Shaping a nanobody against a bacterial glutaredoxin

This site on a bacterial glutaredoxin poses a mixed chemical problem. A binder must cover aromatic and aliphatic side chains while accommodating arginines and exposed loop backbone, polar groups that are costly to bury without partners. Every structure and outcome here is a computed prediction, and nothing was measured in an assay.

Target sequence: MAEVIIYRTQYCPYCDMAKRLFREMEVPFEEIDITHDPEARAELIQRTGGKRTVPQIFINGTSVGGFTDVQALRRSGELDTMLATQ

Starting nanobody: QVQLQESGGGLVQAGGSLRLSCAASGNLNYKYYMGWYRQAPGKEREFVASIRDDGRTKYADSVKGRFTISRDNAKNTVYLQMNSLKPEDTAVYYCAVYAILPGAGNELLDYWGQGTQVTVSS

Computed backbone of the complex, before any changes:
């Protein structure tokens, strides 16, 4: 089963949309709320090579980008492939 | 844009006290928190203290019990009360603001002051 992690803040429409996308696909995910967490914020920036937006989604430890990136991966079929890999 | 202005640094004898201030100007209607970092010559910048928008504080072990961070939200100002100062507290002290800019996806913004020198003599 693929590991899905969503870094998010409170009051983030694209974060909510990313969560809904994975829920509709019946894919479990972990959320990391960085609203008040400077260490998690620094970790996100480091793990993405400097990205400063939320959401940021990781699948099996790989940074796949934000909501629009995940949406594009879904349209191409690549998201299903990534989620099928262990 | 956010600008940070630090004040209150200076020269003090060991055992003495200083109070640093950091006034933030600009649009801070977003979720944010503020903190203090310090850097001695030839060393990496290190965390000193932080305060969240809900008032919760955090301190480096080296300053617990001696330093107190507080904020005045009406003035967008954070304070660092430094008591029982030691020569090893000598450093440039930097104020930082970590803000979240709302949008469809939120943007993470970091603002830093230019620093204020604190020198503690024996």
């Amino acid at each position: 089963m693929a590991e899905v992690i969503i870094y998010r803040t409170q009051y983030c429409p694209y974060c909510d949309m990313a969560k809904r996308l994975f829920r509709e696909m019946e894919v479990p995910f972990e959320e990391i709320d960085i609203t008040h967490d400077p260490e998690a914020r620094a970790e996100l920036i480091q793990r993405t090579g400097g990205k400063r937006t939320v959401p940021q989604i990781f699948i099996n430890g790989t940074s796949v980008g934000g909501f629009t990136d995940v949406q594009a991966l879904r349209r191409s079929g690549e998201l299903d492939t990534m989620l099928a890999t262990q | 844009q956010v600008q940070l202005q630090e004040s209150g640094g200076g020269l003090v004898q060991a055992g003495g006290s200083l109070r640093l201030s950091c006034a933030a100007s600009g649009n801070l209607n977003y979720k944010y928190y503020m903190g203090w970092y310090r850097q001695a010559p030839g060393k990496e910048r290190e965390f000193v203290a932080s305060i969240r928008d809900d008032g919760r504080t955090k301190y480096a072990d080296s300053v617990k019990g001696r330093f107190t961070i507080s904020r005045d939200n009406a003035k967008n100002t954070v304070y660092l009360q430094m008591n029982s100062l030691k020569p090893e507290d000598t450093a440039v002290y930097y104020c930082a603001v970590y803000a979240i800019l709302p949008g469809a996806g939120n943007e993470l913004l970091d603002y830093w002051g230019q620093g204020t020198q604190v020198t503690v003599s024996s």

Residues are numbered sequentially along each chain, not by an antibody scheme. Every swap is in the nanobody, and each mutant is built on and compared with the running best, initially the starting design.

1. What does Y98F+E107K do in CDR3? Prediction: The mutant ranks higher and becomes the running best. Phe98 lies against target Arg41 as tyrosine did, so the hydroxyl seems dispensable. Lys107 only brushes target Arg52, much like the glutamate before it. These similar contacts leave the gain unexplained.

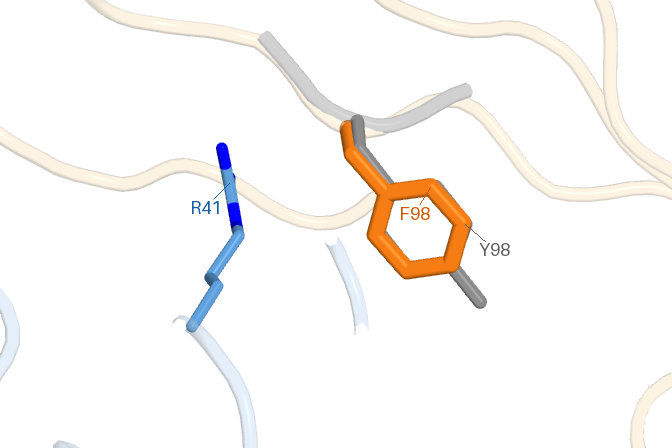
Y98F beside target Arg41, with the old side chain gray, the new one orange and target residues blue. Dashes in these pictures mark polar contacts in a single prediction; the text goes by what most predictions agree on, which may be fewer bonds.

2. How does I100M+L108I fare in CDR3? Prediction: Binding is expected to diminish sharply, and no reliable pose emerges. In the running best, Ile100 rests on target Thr9 and Thr35, while Leu108 fits against target Ile34, Arg41 and Arg52. Both swaps remain hydrophobic, so shape may matter at one or both positions.

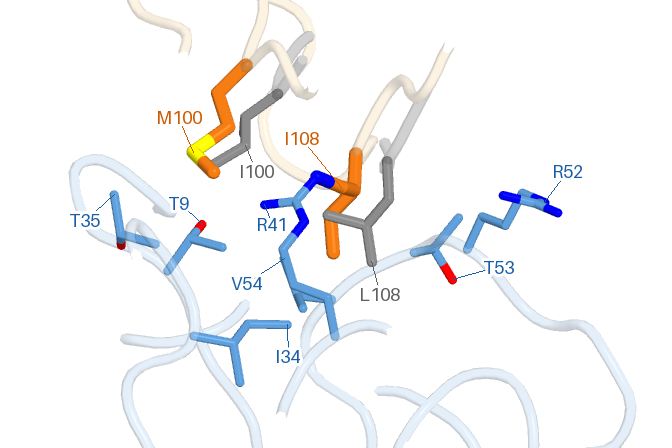
I100M and L108I with target Thr9, Ile34, Thr35, Arg41 and Arg52.

3. What follows from G105A+N106Y in CDR3? Prediction: The pair is computed to be strongly unfavorable. Asn106 hydrogen-bonds to target Thr9 and the backbone of Gln10 and Tyr11. Tyrosine adds packing on target Tyr11 and Pro13 but loses the Thr9 and Gln10 bonds, plausibly a poor trade. Ala105, like glycine, makes only glancing contact.

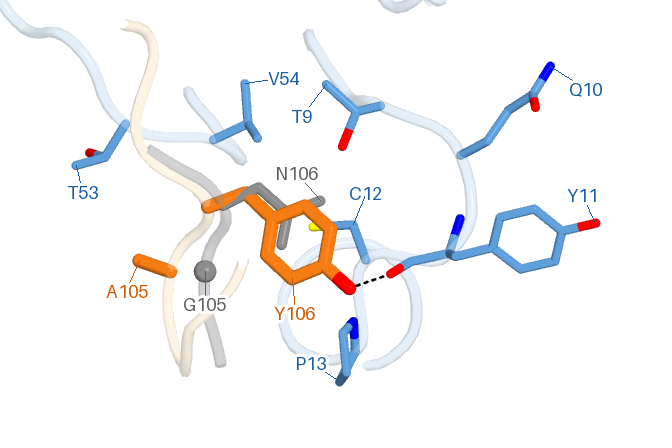
G105A and N106Y with target Thr9, Gln10, Tyr11, Cys12 and Pro13.

4. Where does Y32I+A104R rank? Prediction: It ranks higher, and both swaps are carried forward. In CDR1, Ile32 settles on target Thr35, whereas tyrosine had no lasting contact. In CDR3, Arg104 keeps alanine's packing and backbone bond with target Tyr14. The added nonpolar contact may help, though neither swap is isolated and binder Asn106 loses its bond to target Gln10.

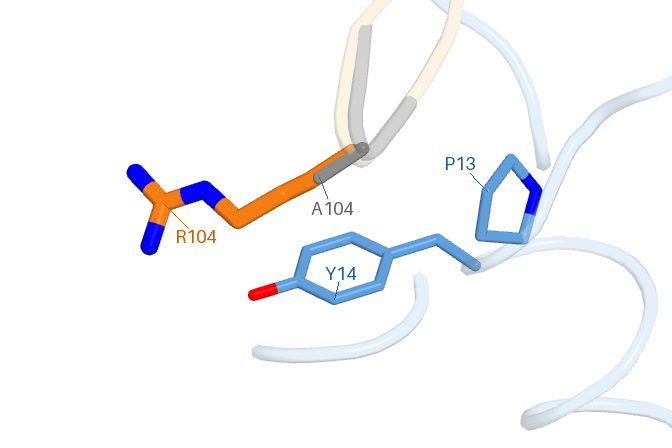
A104R beside target Pro13 and Tyr14.

5. What happens with F98T+A99I? Prediction: The swaps are predicted to diminish binding greatly. Thr98 scarcely reaches target Arg41, and Ile99 loses the backbone bond that alanine made to it. Binder Ile100 also leaves target Thr9 and Thr35, and Arg104 loses its bond to target Tyr14. Despite new contacts elsewhere, two adjacent β-branched residues may distort CDR3.

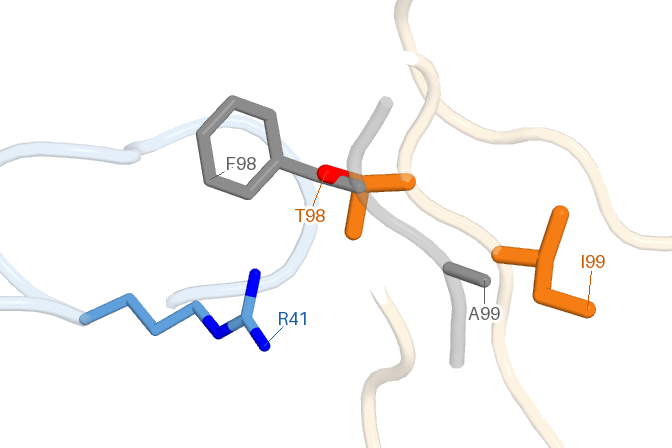
F98T and A99I beside target Arg41.

6. What is the effect of K107R? Prediction: The ranking is essentially unchanged, and Lys107 stays. Both positive side chains merely skim target Arg52 and Thr53, suggesting that this peripheral position has little use for arginine's extra hydrogen-bond donors.

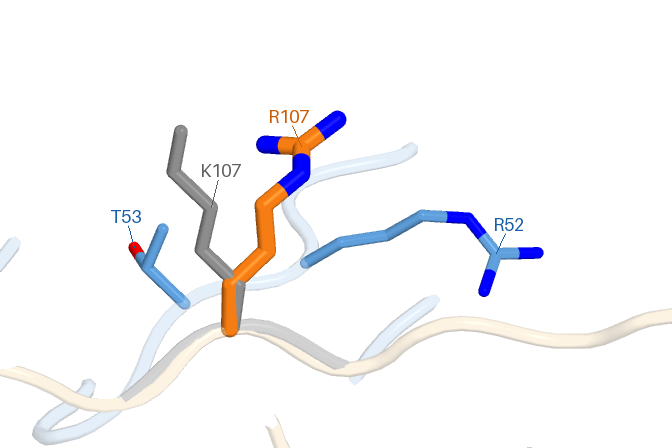
K107R near target Arg52 and Thr53.

7. How does K58E in CDR2 compare? Prediction: It ranks far lower. Lys58 sits at the fringe of target His36, Asp37 and Pro38, and glutamate keeps only faint contact with His36 and Pro38. Charge acts beyond touching distance, so attraction to Asp37 may have turned into repulsion.

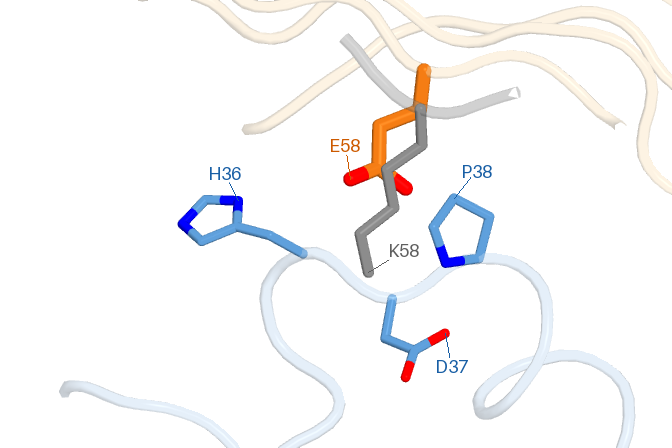
K58E near target His36, Asp37 and Pro38.

8. What about K58E+F98L? Prediction: This mutant is computed to be highly unfavorable, with no dependable pose. It repeats the charge reversal near target Asp37 and removes the ring lying on target Arg41. Since K58E alone ranks far lower, the leucine's share is unknown.

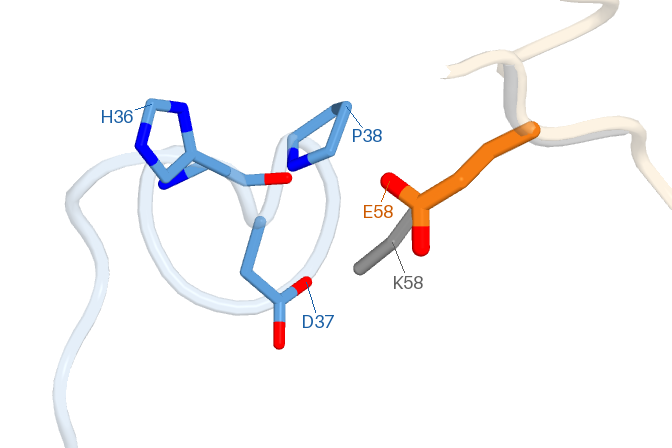
K58E near target His36, Asp37 and Pro38, with the mutant overlaid on the earlier design's pose.

9. What comes of Y33L+G105D? Prediction: The pair is predicted to boost binding and joins the running best. In CDR1, Leu33 keeps tyrosine's contact with target Pro38, though not here with His36, and binder Phe98 now reaches Pro38 too. Asp105 packs against target Tyr14 and Thr53, where glycine offered little. Closer packing at either spot could account for the gain.

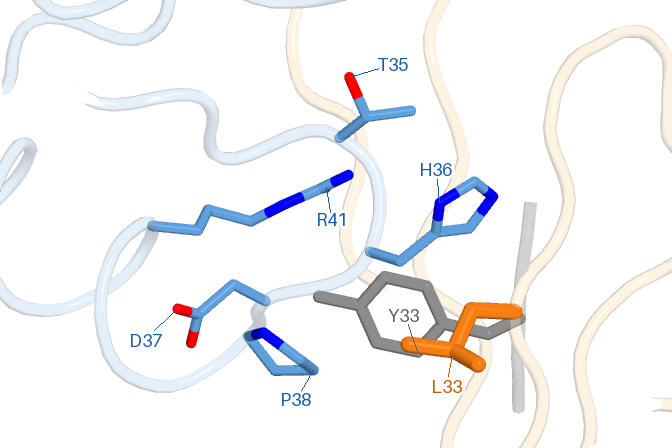
Y33L with target Thr35, His36, Asp37, Pro38 and Arg41.

10. How does F98M+N106D perform? Prediction: It ranks lower. Met98 preserves the contacts with target Pro38 and Arg41. Asp106 still bonds to target Thr9 and Val54 but loses the Tyr11 backbone bond and Cys12 packing. Unlike asparagine's amide, a carboxylate cannot donate a hydrogen bond to a backbone carbonyl, which may explain the drop.

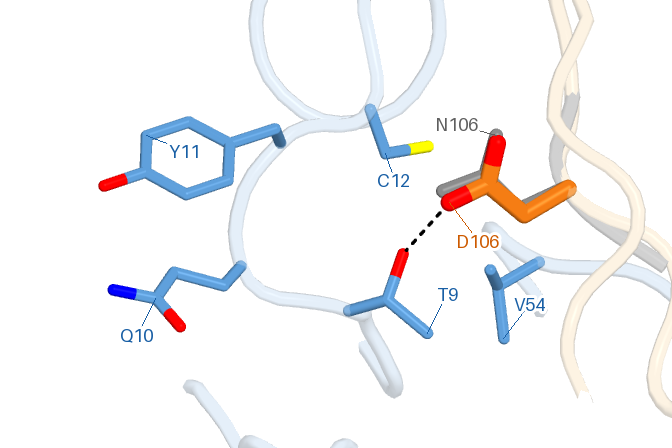
N106D with target Thr9, Tyr11, Cys12 and Val54.

11. What does D110M do in CDR3? Prediction: This single swap is expected to diminish binding severely, leaving no trustworthy pose. Asp110 forms salt bridges with target Arg41 and Arg52. Neutral methionine can form neither, which points to a need for negative charge here.

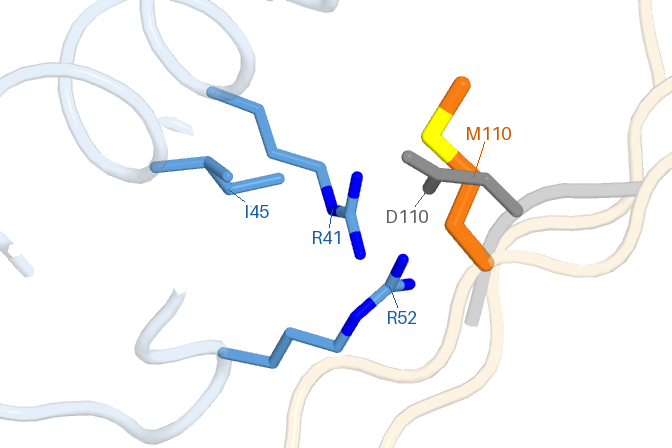
D110M with target Arg41, Ile45 and Arg52.

12. And D110E? Prediction: The swap is computed to be favorable, giving a new running best. Glu110 keeps the salt bridge to target Arg52 but gives up the one to Arg41. Its longer reach may allow a less strained pairing, although the contacts alone do not explain the gain.

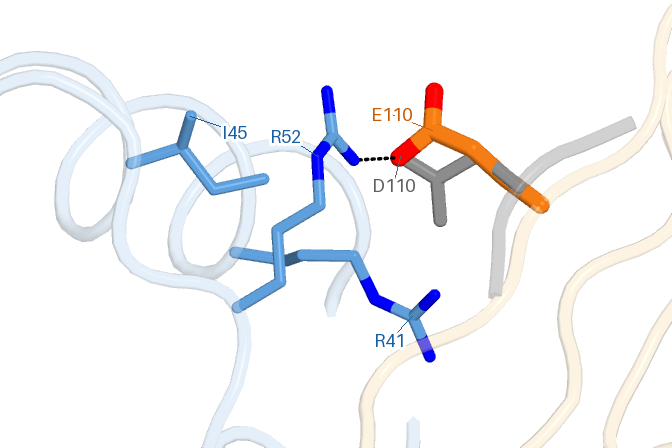
D110E with target Arg41, Ile45 and Arg52.

13. Where does F98E+R104L land? Prediction: It ranks much lower. Glu98 gains a salt bridge to target Arg41 but loses Pro38, and binder Leu33 loses a contact with target His36. Leu104 meets target Tyr14 as arginine did. The new charge pair may not repay the lost ring and the cost of stripping water from a carboxylate.

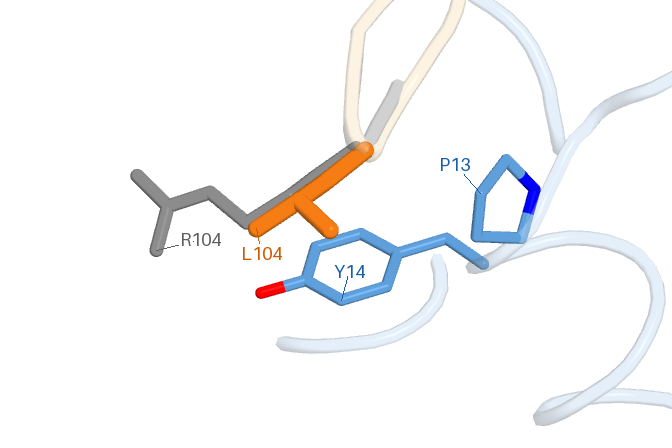
R104L beside target Pro13 and Tyr14.

14. What results from R104P+L108I? Prediction: A large drop in binding is predicted. Pro104 retains the contacts with target Tyr14. Ile108 keeps its backbone bond to target Arg52 but stops packing on that residue, and binder Ile100 slips off target Thr35. As in mutant 2, isoleucine may fit poorly at 108, though proline could also constrain the loop.

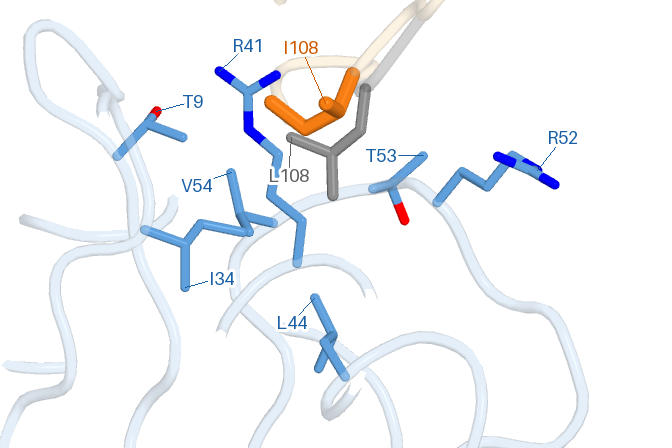
L108I with target Ile34, Arg41, Leu44 and Arg52.

15. How does D105E+N106E compare? Prediction: The pair is computed to be unfavorable. Glu105 touches target Tyr14 as well as Thr53. Glu106 holds on to target Thr9, Cys12 and Val54 but, like aspartate, misses the Tyr11 backbone bond. This again suggests a role for asparagine's hydrogen-bond donor.

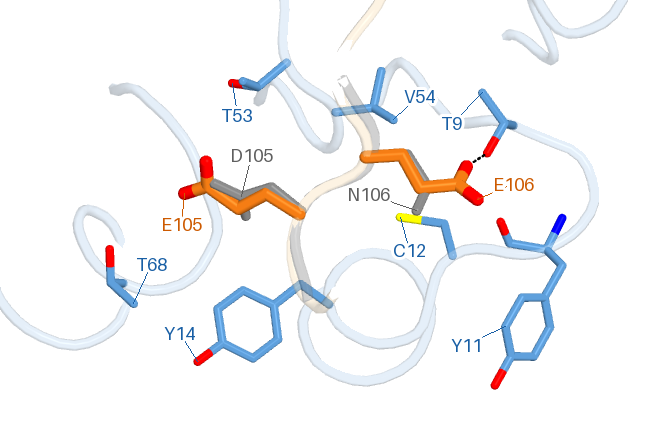
D105E and N106E with target Thr9, Tyr11, Cys12, Tyr14, Thr53 and Val54.

16. What happens with R104E+L108Y? Prediction: The mutant ranks far lower. Glu104 still lies on target Tyr14 but loses the backbone bond. Tyr108 gives up packing on target Arg52 and gains a backbone bond to Arg41, while binder Ala99 loses its own. The ring may be too bulky, though the charge reversal could contribute.

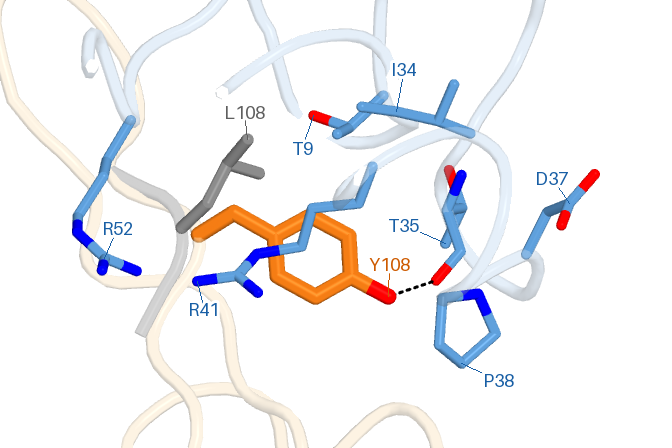
L108Y with target Ile34, Pro38, Arg41 and Arg52.

17. What does F98L+N106H bring? Prediction: It is predicted to diminish binding markedly, and the pose shifts. Leu98 loses target Pro38, while His106 trades bonds to target Thr9 and Tyr11 for one to the Tyr14 backbone. Binder Ile32, Leu33 and Arg52 lose contacts at target His36 or Pro38, where framework residues move in, and binder Glu44 nears the like-charged target Glu39. Histidine may not fit asparagine's niche.

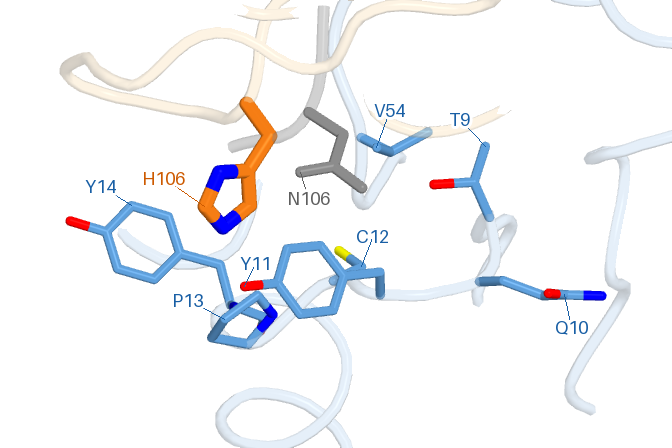
N106H with target Thr9, Tyr11, Cys12, Pro13 and Tyr14.

18. How does L108Y+E110Q fare? Prediction: It is computed to be very unfavorable, and its pose is uncertain. Tyrosine replaces the leucine nestled against target Ile34, Arg41 and Arg52. Glutamine keeps roughly glutamate's shape but lacks the charge that pairs with target Arg52. Either change could be responsible.

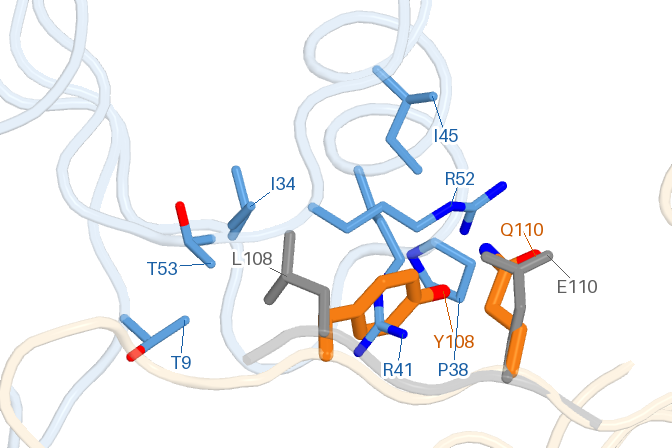
L108Y and E110Q with target Ile34, Arg41 and Arg52, overlaid on the earlier design's pose.

The overall best is mutant 12, carrying Y32I+Y33L+Y98F+A104R+G105D+E107K+D110E. It ranks far higher than the starting design, and its interface is modelled with confidence.

Final nanobody: QVQLQESGGGLVQAGGSLRLSCAASGNLNYKILMGWYRQAPGKEREFVASIRDDGRTKYADSVKGRFTISRDNAKNTVYLQMNSLKPEDTAVYYCAVFAILPGRDNKLLEYWGQGTQVTVSS

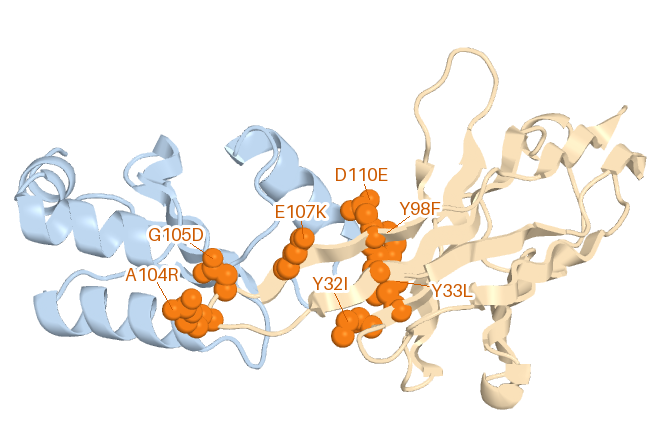
The whole final complex, with the target pale blue, the binder pale orange and side chains that differ from the start as orange spheres.

What does this target want from a binder? The predictions favor an interface carried mainly by CDR3. Single swaps give the clearest evidence: an acid at binder position 110, preferably glutamate, to pair with target Arg52, and lysine rather than glutamate at 58, near target Asp37. Lysine and arginine serve equally at 107.

The other preferences are inferred from paired swaps and modelled contacts. Asn106 offers a compact amide to target Thr9 and the Tyr11 backbone, and Leu108 fits against target Ile34, Arg41 and Arg52. Phe98 covers target Pro38 and Arg41, while binder Ala99 and Leu109 bond to Arg41 through their backbones. Aliphatic Ile32, Leu33 and Ile100 cover the target surface formed by Thr9, Thr35, His36 and Pro38, with Arg104 and Asp105 resting on target Tyr14 and Thr53.

The predictions argue against a neutral residue at binder position 110 or an acid at 58. More tentatively, they disfavor rings or acids at 106, isoleucine or tyrosine at 108, and giving up the aromatic ring at 98.